Editing a minibinder against prefoldin subunit 1

The starting design was a minibinder of 69 residues, modelled against prefoldin subunit 1 from Microbotryomycetes. It laid its second strand alongside a target strand, while its first strand and third helix rested on a target helix. Every structure and outcome here was computed, so the verdicts reflect predictions about the interface rather than measured affinities.

Target sequence: MGDDVRQALLQLQQRGQDASRSLSAVRAQLNARERDAKITTLTLREIEVLPREPGGATCYRGVGRMFVQESRNNVENTLRAQAKDAQDDMAVLDKKAKYLENEIMTAQNSLKDILQNQSADR

Starting binder sequence: MSDEEIEKLSEEELIEILKKKRGFPVRELPDGKGPILEFNSPNNKDILVKLGEDALEALKEVVKQVLKE

This is the structural model for those sequences.
């Protein structure tokens, strides 16, 4: 009886601590993806105001040690795809964060219930 | 700063605003052929845009956009 309760408490504490560590990592990743999406979107808007006439704005992309001329449409489409990918990553990470938040809450409520039952038996 | 005030600025003043306000560096070519703008992107740090002969007007538009941000 006492060993079983002690083991349950230790397991719940470990589950809560593991979920809390995972949640911190997920929140850091989410913050990084949010910055990526914002930077990409702002860069896209700044490029979009550049002149479109021939010779007005010539775009280059780095490839290793070289720069290769690239069409403006390709640059803009790449940035749009990157922003979408960052937003998709954020949606996945947000769902993971919500799952971990619920795991922490569930572990905490289970600990409370066990401790309340122990106090009531005294 | 208003768009009208930006229209009155010199190329040097516009470049200085970009250096101070945005996280993107500005490069100048030694041959006097207008500035090269670098754009910051998580995966595309090396997007460069060379401005043509109408670089002053292009700089004004970029500064207007950056100051909105």
């Amino acid at each position: 009886m006492g060993d079983d309760v002690r083991q349950a408490l230790l397991q719940l504490q470990q589950r809560g601590q593991d979920a809390s560590r995972s949640l911190s990592a997920v929140r850091a990743q989410l913050n990084a993806r949010e910055r990526d999406a914002k930077i990409t979107t702002l860069t896209l808007r700044e490029i979009e105001v550049l002149p479109r006439e021939p010779g007005g704005a010539t775009c280059y992309r780095g490839v290793g040690r070289m720069f290769v001329q690239e069409s403006r449409n390709n640059v803009e489409n790449t940035l749009r795809a990157q922003a979408k990918d960052a937003q998709d990553d954020m949606a996945v990470l947000d769902k993971k964060a919500k799952y971990l938040e619920n795991e922490i809450m569930t572990a905490q409520n289970s600990l409370k219930d066990i401790l309340q039952n122990q106090s009531a038996d005294r | 700063m208003s768009d009208e005030e930006i229209e009155k600025l010199s190329e040097e003043e516009l470049i200085e605003i970009l250096k101070k306000k945005r996280g993107f560096p500005v490069r100048e070519l030694p041959d006097g052929k207008g500035p090269i703008l670098e754009f910051n992107s998580p995966n595309n740090k090396d997007i460069l845009v060379k401005l043509g002969e109408d670089a002053l007007e292009a700089l004004k538009e970029v500064v207007k956009q950056v100051l909105k941000e």

Along the paired strands, binder Asp46, Leu48 and Lys50 made backbone hydrogen bonds to target Gly62, Tyr60 and Thr58. On the target helix, binder Phe39 lay across a patch around target Ile47, and binder Arg22 formed a salt bridge with target Glu46. Each mutant was built from, and compared with, the best design so far, the incumbent. All edits were in the binder.

Mutant 1 had aspartate in place of Ser41, histidine in place of Asn44 and threonine in place of Val49. First-strand Ser41 had hydrogen-bonded to target Gln82, loop residue Asn44 had grazed the target, and second-strand Val49 had rested against target Leu50 and Ala57. The combination was expected to reduce affinity greatly. No reliable binding mode emerged, leaving the cause unresolved.

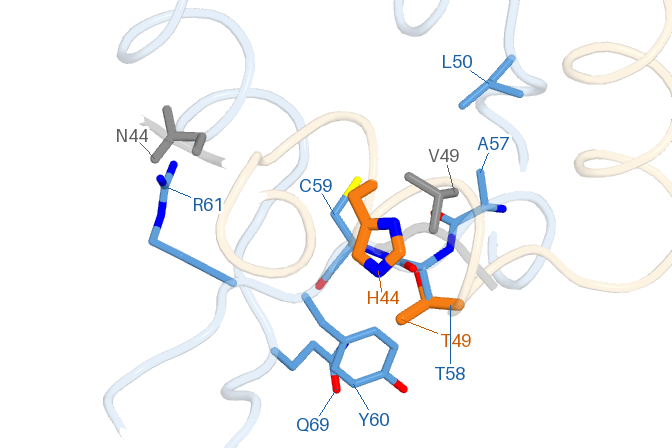
Histidine 44 and threonine 49 are overlaid on the earlier pose near target Leu50, Ala57 and Arg61, with old side chains gray, new ones orange and target residues blue. In every panel, a dashed line is a polar contact in that particular model; the text follows the consensus of the predictions, so the two can differ.

Mutant 2 put asparagine in place of both Phe24 and Phe39, and histidine in place of Val49. Loop residue Phe24 had touched target Glu46; Phe39 had covered target Thr43, Glu46, Ile47 and Leu50; Val49 had also met that leucine. A large reduction in affinity was expected. The binder could not be placed with confidence, perhaps because three nonpolar contact residues had turned polar at once.

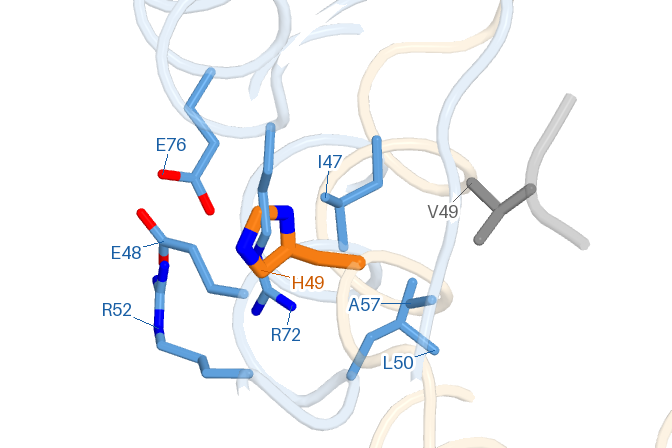
Histidine in place of Val49 is overlaid on the earlier pose near target Ile47, Leu50 and Ala57.

Mutant 3 carried only tyrosine in place of Asn44, which had brushed target Arg61, Thr78 and Gln82. This edit was expected to reduce affinity sharply. The complex became uncertain, which such faint contacts did not explain; the loop may have depended on asparagine's aptitude for turns.

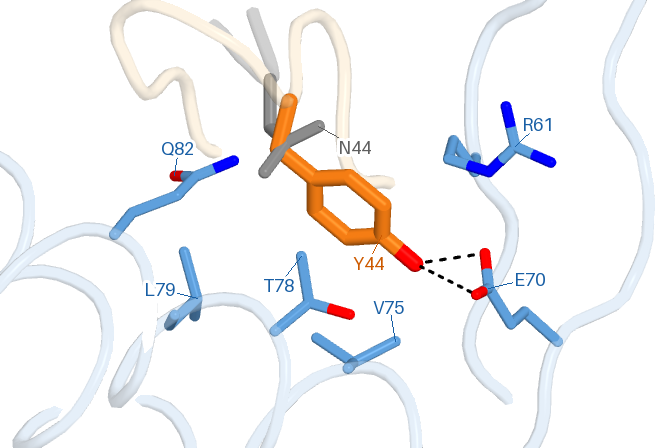
Tyrosine in place of Asn44 is shown with target Arg61, Thr78 and Gln82.

Mutant 4 had tyrosine in place of Arg22, isoleucine in place of Phe24 and histidine in place of Pro42. Arg22, on the second helix, and Phe24 had both engaged target Glu46, while first-strand Pro42 had touched target Asp36. Expected affinity fell steeply. There was no dependable pose; losing the salt bridge or proline's rigidity could have contributed.

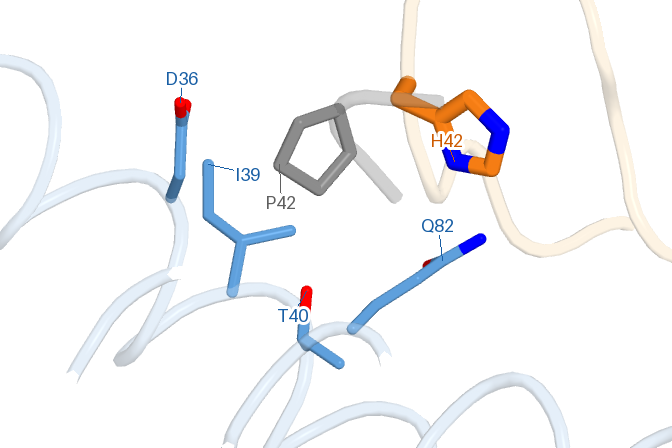
Histidine in place of Pro42 appears with target Asp36, Ile39 and Thr40.

Mutant 5 combined leucine in place of Phe39, histidine in place of Asn40 and methionine in place of Lys50. Phe39 had lain on the target helix, and Asn40 and Lys50 had made backbone hydrogen bonds with target Thr43 and Thr58. These edits were expected to reduce affinity greatly. No convincing arrangement remained, possibly for want of the broad aromatic ring, although that edit was not isolated.

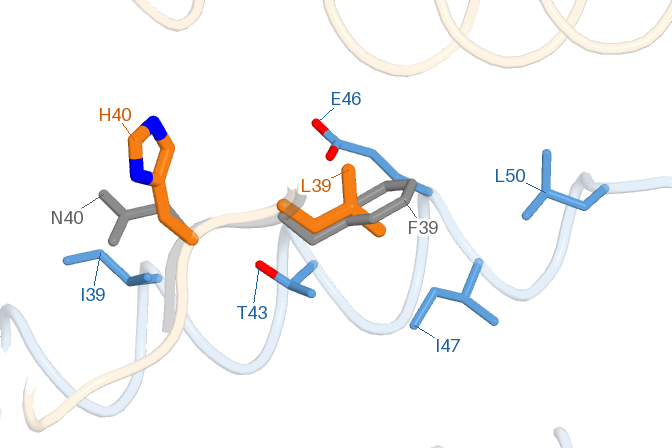
Leucine in place of Phe39 and histidine in place of Asn40 appear with target Thr43, Glu46 and Ile47.

Mutant 6 put arginine in place of Leu48, which had paired with target Tyr60 and leaned on target Phe67. The edit was expected to reduce affinity. Arginine kept both contacts, but binder Phe39 lost target Leu50, and binder Asn40 lost its bond to target Thr43. A charged side chain probably suited this aromatic surface less well than leucine did.

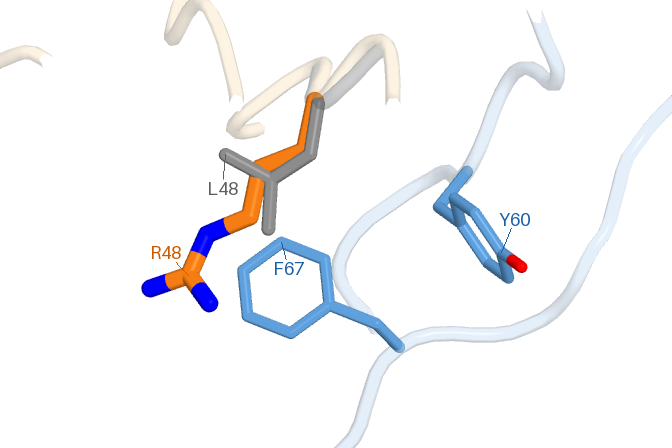
Arginine in place of Leu48 is drawn with target Tyr60 and Phe67.

Mutant 7 had leucine in place of Ser41, the hydrogen-bond partner of target Gln82. It was expected to enhance affinity and became the incumbent. Leucine settled against target Thr40, Thr43 and Leu79, and binder Ile47 exchanged target Leu79 for Arg61. The two contacts lost in mutant 6 disappeared here too, so their loss alone hardly explained that result. Burying a larger nonpolar side chain probably outweighed the surrendered hydrogen bonds.

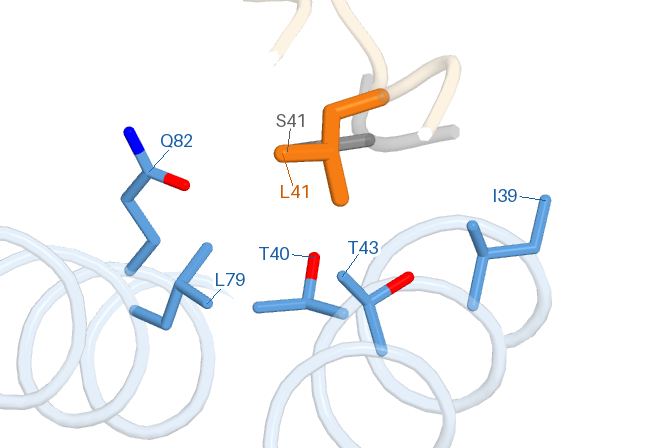
Leucine in place of Ser41 is shown with target Thr40, Thr43, Leu79 and Gln82.

Mutant 8, now carrying Leu41, added tyrosine in place of Asn43, methionine in place of Leu48 and valine in place of Gln65. Loop residue Asn43 had lacked a lasting contact, Leu48 had met target Tyr60 and Phe67, and third-helix Gln65 had lain against target Arg45, Glu46 and Val49. Affinity was expected to drop substantially. Without a trustworthy pose, the contacts offered no explanation.

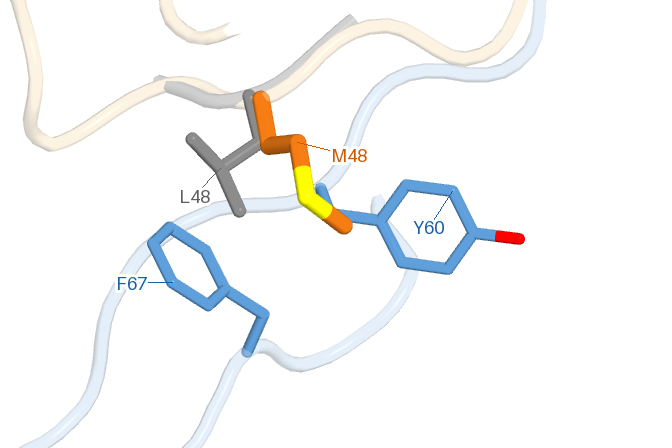
Methionine in place of Leu48 appears beside target Tyr60 and Phe67.

Mutant 9 isolated tyrosine in place of Asn43, the loop residue with no consistent target partner. This alone was expected to reduce affinity greatly. The binder's placement was again doubtful, so this edit could have accounted for mutant 8. One possible cause was distortion of the loop joining the two binding strands.

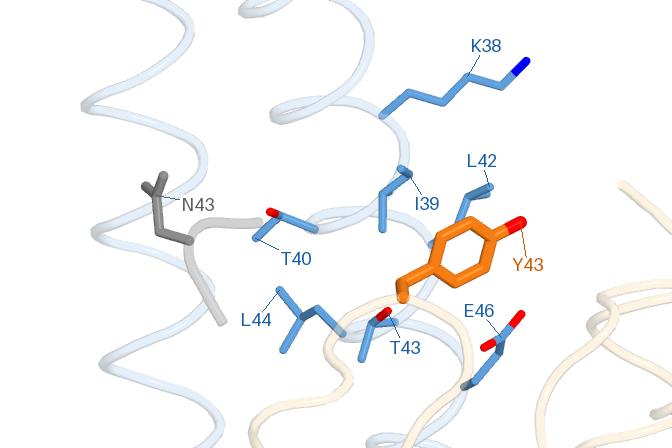
Tyrosine in place of Asn43 is overlaid on the earlier pose near target Ile39, Leu42 and Thr43.

Mutant 10 had lysine in place of Asp46, phenylalanine in place of Leu48 and tyrosine in place of Gln65. The first two had paired with target Gly62 and Tyr60, and Gln65 had rested on the target helix. A large reduction in affinity was predicted. No clear binding mode survived, and the charge reversal could not be separated from the added aromatic bulk.

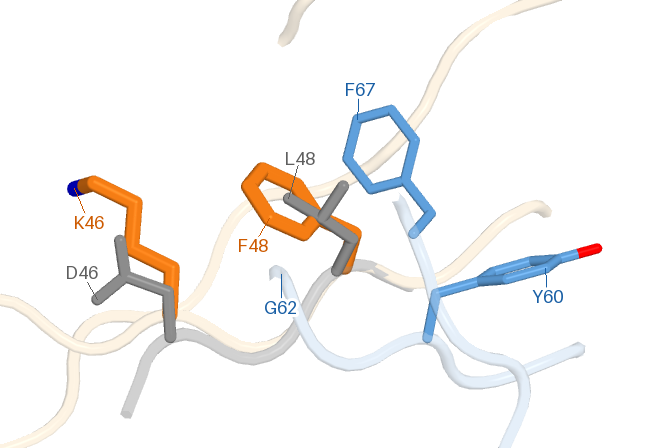
Lysine in place of Asp46 and phenylalanine in place of Leu48 appear with target Tyr60, Gly62 and Phe67.

Mutant 11 put alanine in place of Leu41, histidine in place of Val49 and isoleucine in place of Gln65. Leu41 had touched target Thr40, Thr43 and Leu79; Val49, target Leu50 and Ala57; and Gln65, the helix around target Glu46. Together they were expected to reduce affinity severely. The pose was unresolved, plausibly through lost nonpolar packing on both strands.

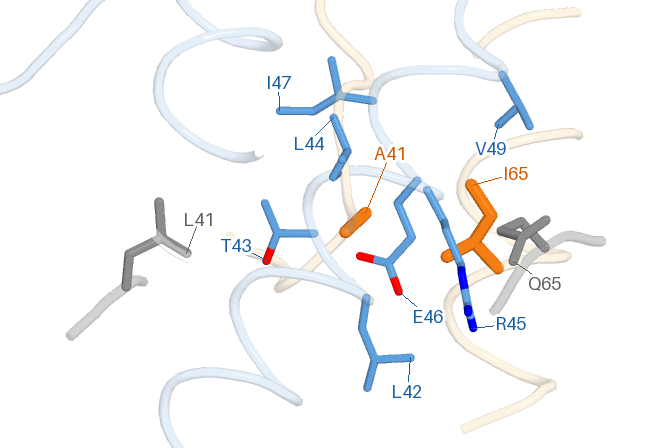
Alanine in place of Leu41 and isoleucine in place of Gln65 are overlaid on the earlier pose near target Thr43, Arg45 and Glu46.

Mutant 12 carried glutamine in place of Asn40 and glutamate in place of both Leu48 and Ala58. Asn40 had skimmed target Ile39, Leu48 had leaned on target Phe67, and third-helix Ala58 had met target Pro51. Expected affinity was much reduced. No credible complex formed, perhaps because two new negative charges faced nonpolar surfaces.

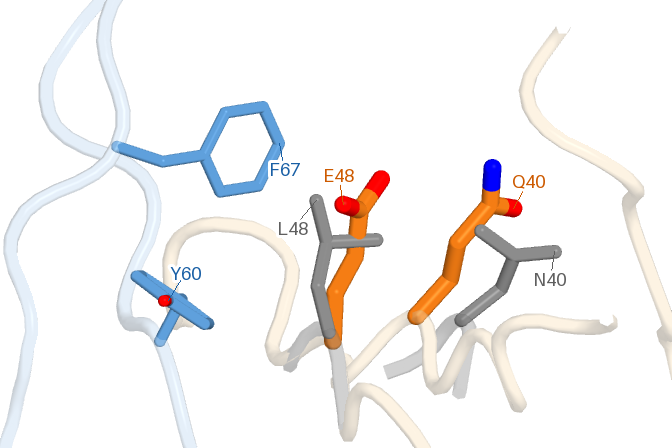
Glutamate in place of Leu48 and glutamine in place of Asn40 are shown with target Tyr60 and Phe67.

Mutant 13 had asparagine in place of Lys45, glutamate in place of Lys50 and valine in place of Leu51. On the second strand, Lys45 had grazed target Gln82 and Lys50 had paired with target Thr58; just beyond, Leu51 had brushed target Leu50 and Ala57. The set was expected to reduce affinity. Those contacts persisted and Glu50 added a hydrogen bond to target Tyr60, so the contacts did not explain the decline.

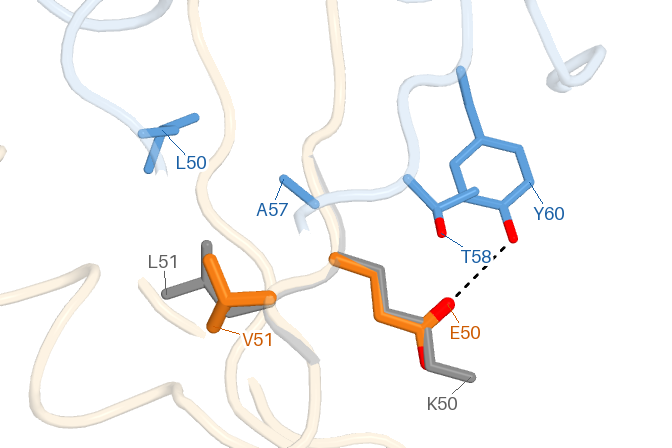
Glutamate in place of Lys50 and valine in place of Leu51 appear with target Leu50, Ala57, Thr58 and Tyr60.

Mutant 14 put leucine in place of both Arg22 and Asn40, and arginine in place of Gln65. Arg22 had formed the salt bridge to target Glu46, Asn40 had lightly touched target Ile39, and Gln65 had contacted target Arg45, Glu46 and Val49. A steep loss of affinity was expected. The binder found no secure position; the missing salt bridge and repulsion from target Arg45 were both candidate causes.

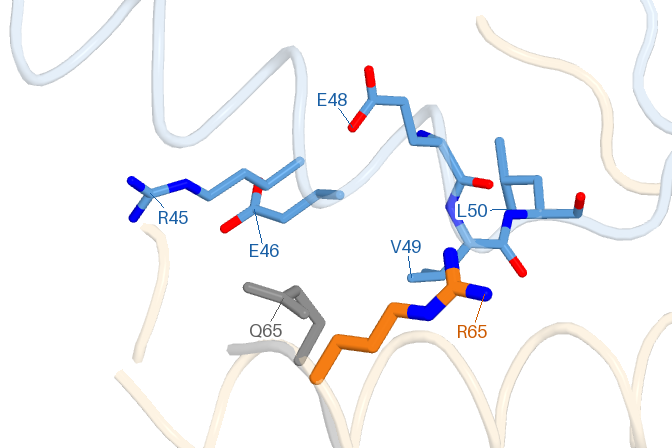
Arginine in place of Gln65 is overlaid on the earlier pose near target Arg45, Glu46 and Val49.

Mutant 15 carried only methionine in place of Leu48, the partner of target Tyr60 and Phe67. Affinity was expected to stay about the same, and the incumbent remained. Methionine preserved both contacts, suggesting that a nonpolar chain of similar size served equally well.

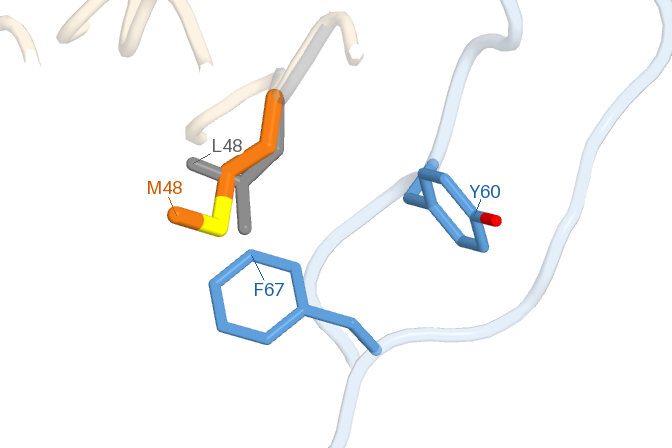
Methionine in place of Leu48 is drawn with target Tyr60 and Phe67.

Mutant 16 combined isoleucine in place of Phe24, glutamine in place of Lys45 and glutamate in place of Lys50. Phe24 by then had no stable contact, Lys45 had grazed target Gln82, and Lys50 had paired with target Thr58. These edits were expected to enhance affinity, and all were carried forward. Ile24 brushed target Glu46, while Gln45 and Glu50 hydrogen-bonded to target Gln82 and Tyr60. Binder Val62 gained target Glu46, and binder Val49 lost target Leu50 and Ala57. The new bonds may have helped, though mutant 13 showed that Glu50 guaranteed no gain.

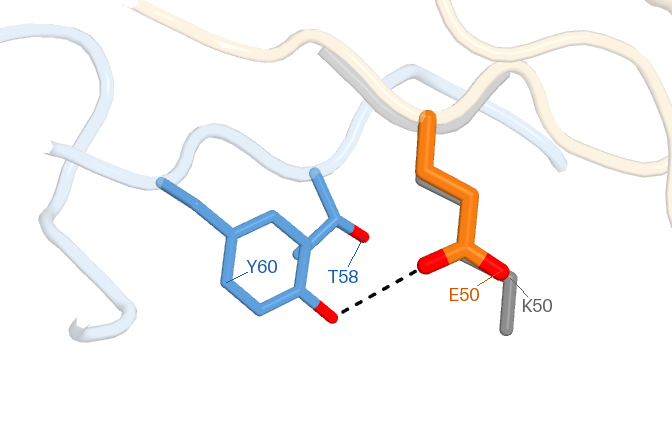
Glutamate in place of Lys50 is shown with target Thr58 and Tyr60.

Mutant 17 had glutamine in place of Asp46, methionine in place of Leu48 and proline in place of Gly52. Asp46 and Leu48 had paired with target Gly62 and Tyr60, while loop residue Gly52 by then only skimmed target Gly55 and Gly56. Enhanced affinity was expected, making this the incumbent. The pairing held, Gln46 joined Met48 against target Phe67, and Pro52 met target Pro51 and Gly56. Binder Val49 regained target Leu50, and binder Val62 left target Glu46. Since methionine alone had been neutral, the added packing from glutamine, proline or both was the likelier cause.

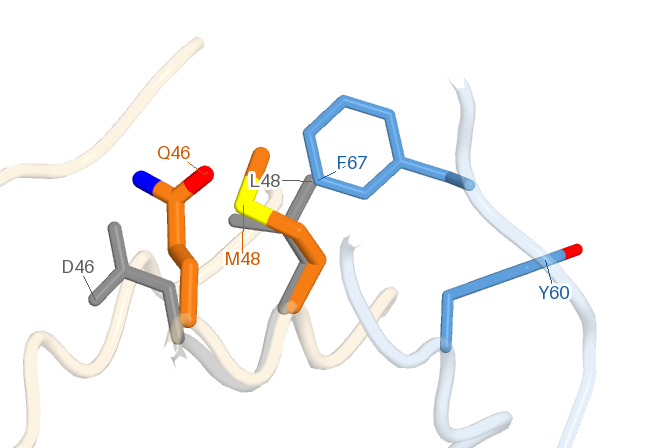
Glutamine in place of Asp46 and methionine in place of Leu48 appear with target Tyr60 and Phe67.

Mutant 17 was the best design overall, with predicted affinity far above that of the start. It carried Ile24, Leu41, Gln45, Gln46, Met48, Glu50 and Pro52.

Final binder sequence: MSDEEIEKLSEEELIEILKKKRGIPVRELPDGKGPILEFNLPNNQQIMVELPEDALEALKEVVKQVLKE

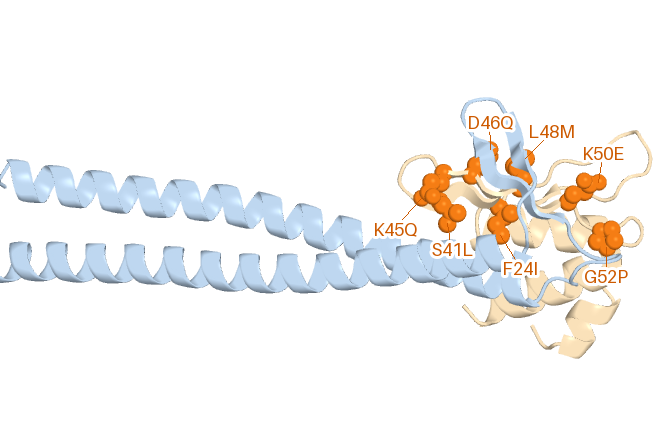
The whole final complex is shown with the target pale blue, the binder pale orange and side chains that differ from the start as orange spheres.

The predictions favored a binder whose positions 46, 48 and 50 paired through the backbone with the target strand, with leucine or methionine at 48 against target Phe67. Leucine at binder position 41, reaching target Thr43 and Leu79, was the only gain traced to a single edit. On the target helix, the favored designs kept the binder's aromatic Phe39, its Gln65 and its positive Arg22 opposite target Glu46. Glutamines at binder positions 45 and 46, glutamate at 50 and proline at 52 were favored within combinations.

The predictions disfavored arginine at binder position 48, and tyrosine in place of Asn43 or Asn44, however little that loop touched the target. Less directly, the combined edits argued against polar replacements for binder Phe39 and Val49, and against negative charge facing target Phe67 or Pro51.